# Editing a minibinder against a DUF523 protein

The target was a DUF523 domain-containing protein from Campylobacterales: MKEKLLISACLMGDNVKYNGSNNKIDIEKLEKEYTLISFCPEVEGGLPIPRPPAEMVCDEPLKLINIEGKNVTKEFILGAKKAVMLAQQEGITKALLKAKSPSCGKGEIYDGTFLGVLREGDGVTVRLLEEIGVKVYNENNW

The starting design was a 73-residue minibinder: DEIRELERAFAELDPDFEAFIEPDPDGRSFDVYIRSRRTGRRAEVVFDERDQFEAMKRYRPFYLDRFKRLLNQ

Predicted starting complex, target first:
């Protein structure tokens, strides 16, 4: 019986990115070791495809703003909560999440300027998953 | 050439504003060199994902505003 791995849906090849594309990686090795559980927090939180890109403009209070100026914080939180619920229901202890994403980025995320600037920080889903002990990796360090 | 098209699109929105976009050989990252013709102020913005180039093509007035704010600092 293979251990379950939560994985960002775009890394699996699902067309769930804000622009309707994906970030598919080679998952062949992962499938030998894990049962892959695909999830996109932004879509599960109620955001459409396509959607305006968003960045985290404030950590405390948590605030995410999309490029059209709309506050999308509650959608990001809802998606993150659903990821936690899924992880608890499925016994998931590890996640492979898309680097730099305002939802899925671990260690660095865009700083809210929309000018390509990275800062230290974690995406909303990463924060909540790590609170329950889920270990998070990205496609560059797993 | 979509790079030259985007450069021209910014100039059409504001003739005082110039942008030169230089892609990295990896096809993913790119530099945007910006300048005000009136003031001569310059800045460089580095983007490290192709998605950001696509966002610029779609949200031209937004990025122009952000670039002009950067130049006025």
């Amino acid at each position: 019986m293979k251990e379950k791995l939560l994985i960002s849906a775009c890394l699996m090849g699902d067309n769930v990115k804000y622009n309707g594309s994906n970030n598919k990686i080679d998952i062949e090795k992962l499938e030998k070791e894990y049962t892959l559980i695909s999830f996109c927090p932004e879509v599960e939180g109620g955001l459409p495809i396509p959607r305006p890109p968003a960045e985290m403009v404030c950590d405390e209070p948590l605030k995410l703003i999309n490029i059209e100026g709309k506050n999308v914080t509650k959608e990001f939180i809802l998606g993150a909560k659903k990821a936690v619920m899924l992880a608890q229901q499925e016994g998931i202890t590890k996640a492979l999440l898309k680097a730099k994403s305002p939802s899925c980025g671990k260690g660095e995320i865009y700083d809210g300027t929309f000018l390509g600037v990275l800062r230290e920080g974690d995406g909303v889903t990463v924060r909540l998953l790590e609170e329950i002990g889920v270990k998070v990796y990205n496609e560059n360090n797993w | 050439d979509e790079i030259r098209e985007l450069e021209r699109a910014f100039a059409e929105l504001d003739p005082d504003f110039e942008a030169f976009i230089e892609p990295d050989p990896d096809g993913r990252s790119f530099d945007v060199y910006i300048r005000s013709r009136r003031t001569g102020r310059r800045a460089e913005v580095v983007f490290d994902e192709r998605d950001q180039f696509e966002a610029m093509k779609r949200y031209r007035p937004f990025y122009l505003d952000r670039f002009k704010r950067l130049l006025n600092q």

The site consisted mostly of target loops. The binder's V45, F47 and helix 3 gathered around the target's L115, while binder aromatics Y59, F62 and Y63 covered target I67. Nearby, the binder's acidic D48, E49 and D51 faced the target's K17, K98 and K100.

All structures and binding effects here were computed, not measured, and could be mistaken. Each design was built on the best so far, called the baseline.

## D31V, D51E and R66Q

Given D31V, D51E and R66Q, the binder was predicted to bind no differently. The longer E51 kept the salt bridge to target K17, and neutral Q66 still hydrogen-bonded to target T113's backbone, suggesting that arginine's charge was dispensable. Position 31 made no lasting contact.

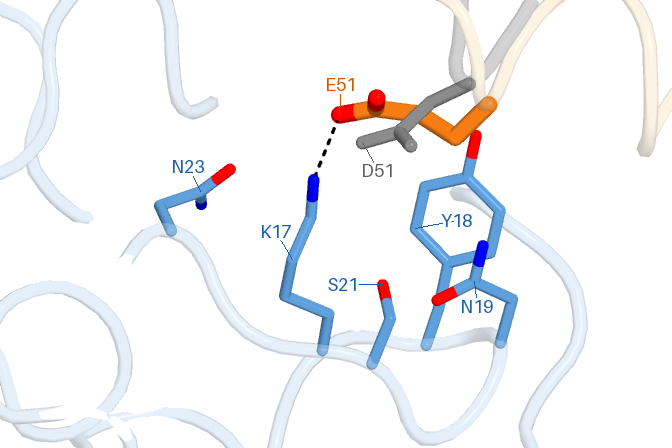
D51E beside target K17, Y18 and N19, with the old side chain gray, the new one orange and target residues blue. Throughout, dashed lines are the polar contacts of just the one model drawn; the text goes by what most predictions agree on, which may be fewer bonds.

## V45G, A55F and Y59F

Built from the baseline, the V45G, A55F, Y59F variant was a far weaker predicted binder, with no reliable docking position. Glycine removed a side chain that had rested on target L115, and F55 may have crowded target Y18 and P53. Neither effect was isolated.

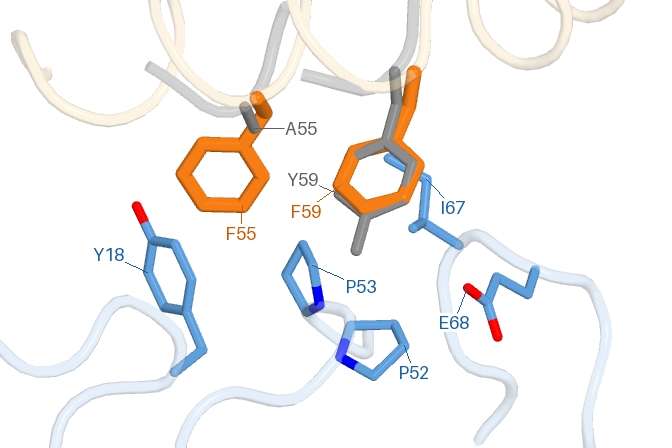
Y59F and A55F near target Y18, P52, P53, I67 and E68.

## E22I, D51E, P61D and R66Q

By the model's reckoning, E22I, D51E, P61D and R66Q left the binder about as good as the baseline. E51 added packing against target K17 and N19, and binder L70 reached target L115, without evident benefit. Positions 22 and 61 stayed off the interface.

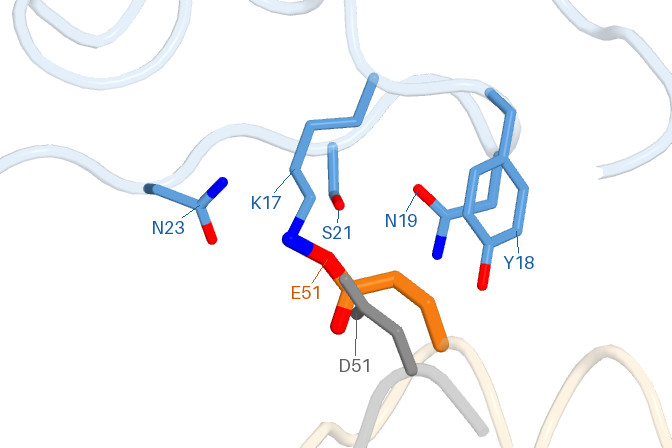
D51E with target K17, Y18 and N19.

## D48A, E49Q, A55K and Y59P

The D48A, E49Q, A55K, Y59P variant seemed, in prediction, to bind far less strongly, and could not be placed with confidence. It lacked the carboxylates that had paired with target K98 and K100, and the ring that had covered target P52, P53 and I67. Either loss could have mattered.

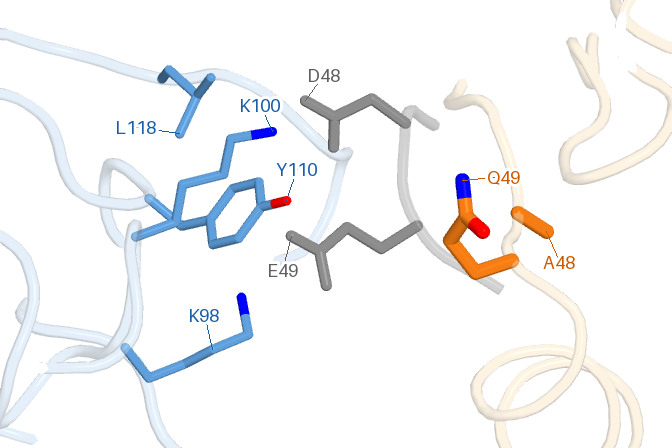
D48A and E49Q, laid onto the baseline's pose, near target K98, K100 and Y110.

## V46I, A55I and R66N

With V46I, A55I and R66N, the modelled grip loosened sharply and the binding geometry became uncertain. Asparagine may have been too short to reach target T113's backbone, or isoleucine too bulky at 55, where alanine had grazed target Y18 and P53.

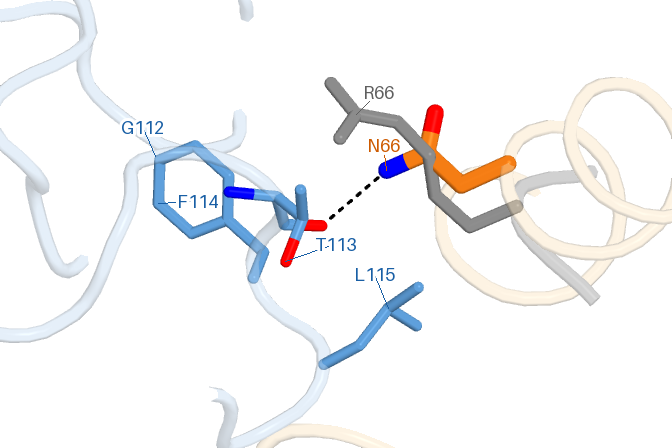
R66N beside target T113, F114 and L115.

## V46L, E49D and Y59F

Introducing V46L, E49D and Y59F decreased predicted affinity. D49 kept its charge but lost the salt bridges to target K98 and K100, suggesting that reach mattered. F59 no longer touched target E68, and binder R66 lost its hydrogen bond to target T113. L46 remained peripheral.

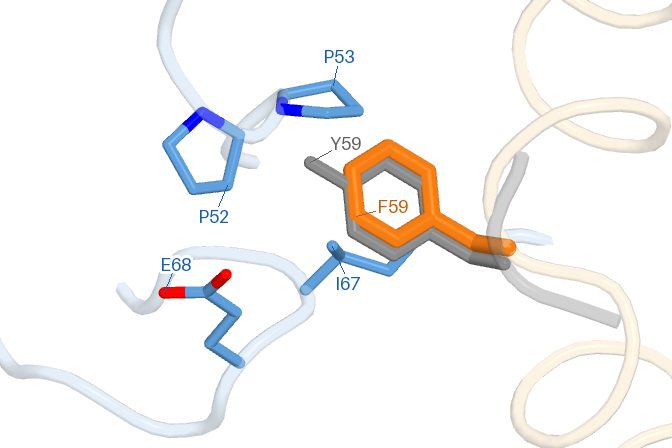
Y59F against target P52, P53, I67 and E68.

## F47S, D48I, Y59H and Y63F

Given F47S, D48I, Y59H and Y63F, the binder was expected to bind far worse, and no convincing complex emerged. Serine removed the ring lying on target L115 and G116, while isoleucine could not replace D48's bonds to target K100 and Y110. The two tyrosine replacements could not be judged separately.

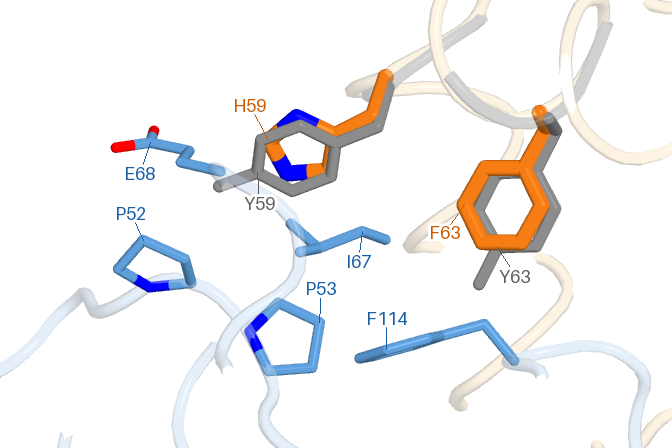
Y59H and Y63F, laid onto the baseline's pose, near target P53, I67, E68 and F114.

## V45A, E49R and F67P

The V45A, E49R, F67P variant came out as a much weaker predicted binder, without a dependable pose. Arginine put positive charge where glutamate had met target K98 and K100. The other replacements shrank side chains contacting target L115, and proline probably disturbed helix 3.

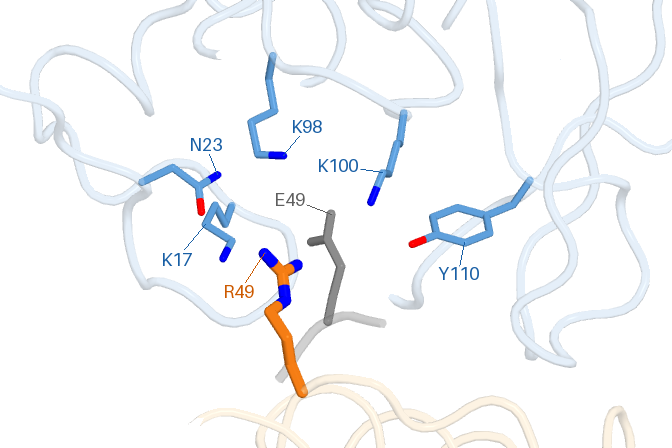
E49R, laid onto the baseline's pose, near target K17, K98 and K100.

## V46M, D48V, Q52H and Y59S

The model rated the V46M, D48V, Q52H, Y59S variant a far weaker binder and left its placement unresolved. Both binder residues that had hydrogen-bonded to target Y110, D48 and Q52, were replaced. Serine was also probably too small to cover the target's P52, P53 and I67.

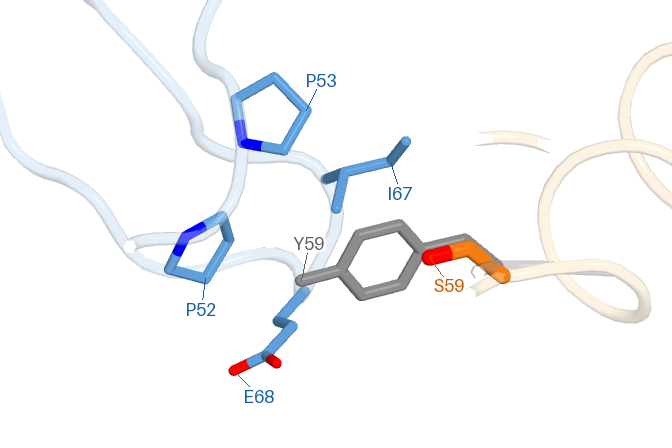
Y59S, laid onto the baseline's pose, near target P52, P53, I67 and E68.

## P23A, D51E, A55T and R66Q

With P23A, D51E, A55T and R66Q, the design appeared in the model to bind more strongly, and it became the baseline. T55's hydroxyl hydrogen-bonded to target Y18, while E51 lost the backbone bond to that residue. Binder Y59 left the target's prolines and hydrogen-bonded to target E68. Binder Y63 gained a bond to target F114's backbone and packing on L115.

D51E and R66Q had already appeared in designs that made little difference. That pointed to A55T, the noncontacting P23A or the combination.

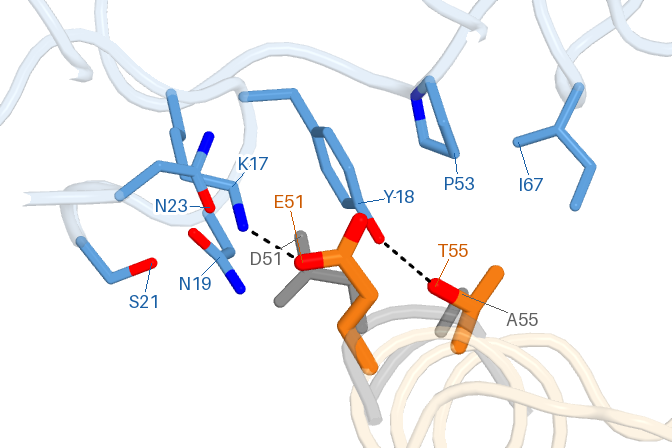
D51E and A55T near target K17, Y18, N19 and P53.

## S36E, K57M and P61D

With S36E, K57M and P61D, the predicted grip tightened, and all three were carried into the new baseline. None steadily touched the target, so direct contacts did not explain the gain. Elsewhere, binder E54 hydrogen-bonded to target N19, and binder T55 traded its bond to target Y18 for packing on P53.

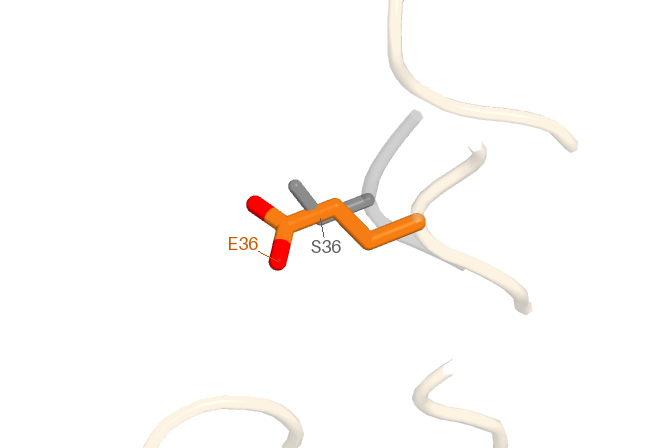
S36E, with no target residue close enough to be drawn.

## D48N, E51V, Q52N and Y59R

Introducing D48N, E51V, Q52N and Y59R greatly decreased computed affinity and left no trustworthy pose. The charges pairing with target K100 and K17 were gone, and the shorter N52 may have fallen short of target Y110. Any attraction between R59 and target E68 apparently failed to compensate.

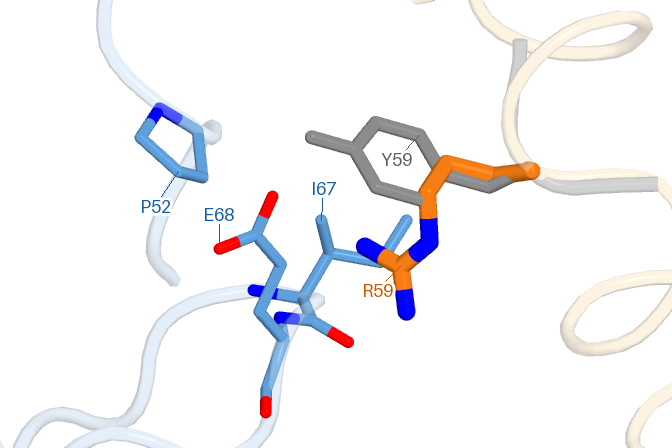
Y59R, laid onto the baseline's pose, near target P52, I67 and E68.

## D48M, E51N, T55F and F62W

Given D48M, E51N, T55F and F62W, the binder was predicted to bind far worse, with its position in doubt. The acids facing target K100 and K17 were again removed. Larger side chains at 55 and 62 may also have crowded target P53, I67 and F114.

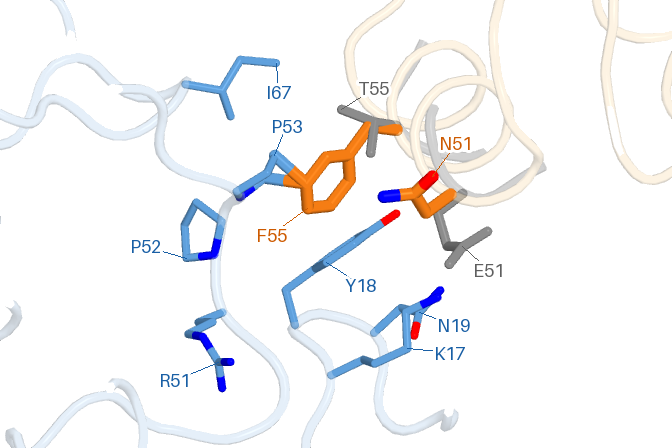
E51N and T55F near target K17, Y18, N19 and P53.

## D26G, Y63H and D65G

Built from the baseline, the D26G, Y63H, D65G variant was neither clearly stronger nor weaker in predicted binding. H63 gave up tyrosine's packing but kept the hydrogen bond to target F114's backbone. Binder L70 settled against target L115, perhaps compensating. Neither glycine made a steady contact.

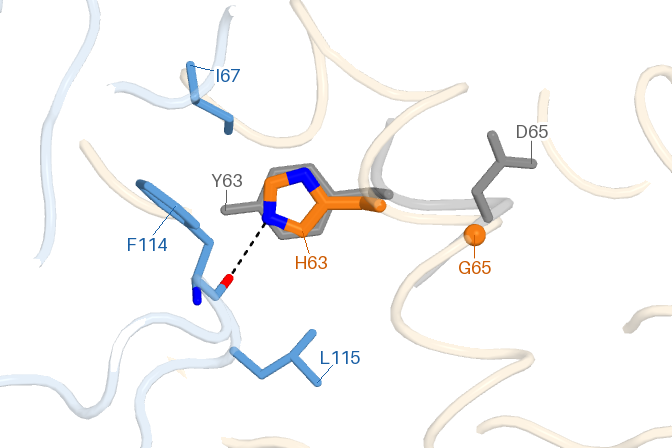
Y63H and D65G near target I67, F114 and L115.

## F20R, D26R, V46I and D61H

By the model's reckoning, F20R, D26R, V46I and D61H gave about as good a binder as the baseline. I46 only brushed target L115 and G116, and the others stayed clear. Binder E54 lost its bond to target N19 at no apparent cost. Tolerance of V46I here suggested that A55I or R66N had caused the earlier drop.

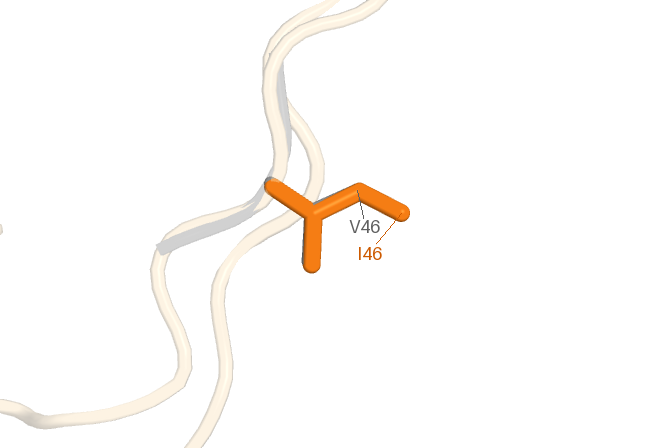
V46I, with no target residue near enough to show.

## E49Q, Y59I, Y63T and L70M

The E49Q, Y59I, Y63T, L70M variant seemed to bind far less strongly in the model, which found no secure arrangement. Glutamine could not form E49's salt bridge with target K98. I59 could not hydrogen-bond to target E68, and T63 was probably too short to reach target F114's backbone.

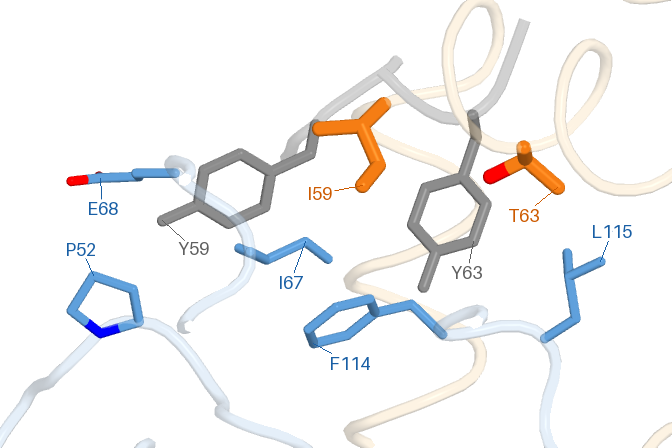
Y59I and Y63T near target I67, E68, F114 and L115.

## What the target wants

The best design combined P23A, S36E, D51E, A55T, K57M, P61D and R66Q, with a confidently modelled interface and stronger predicted binding than the start: DEIRELERAFAELDPDFEAFIEADPDGRSFDVYIRERRTGRRAEVVFDEREQFETMMRYRDFYLDQFKRLLNQ

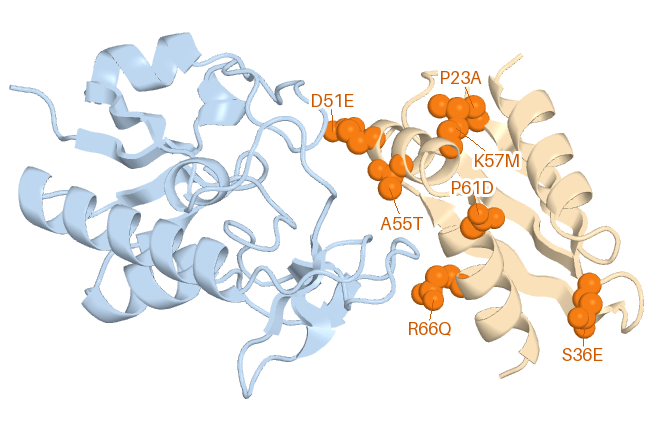
The final complex, with the target pale blue, the binder pale orange and side chains changed from the start as orange spheres.

Because replacements always came in groups, these preferences are inferences. The predictions favored acidic binder residues facing the target's lysines: D48 for K100, E49 for K98, and aspartate or glutamate at 51 for K17. Binder D48 and Q52 also supplied hydrogen bonds to target Y110.

They favored hydrophobic cover as well, with binder V45, F47 and F67 on target L115, and binder F62 on target I67 and F114. Tyrosine suited position 59, where it both packed and hydrogen-bonded to target E68. The target's backbone at F114 and T113 accepted polar partners: tyrosine or histidine at binder position 63, and arginine or glutamine at 66. Position 55 did best with a small side chain, threonine or alanine.

The predictions argued against removing the acids, shortening E49, stripping the cover from target L115, putting bulk at 55 or replacing Y59. Every design that included one of those changes was predicted to bind worse.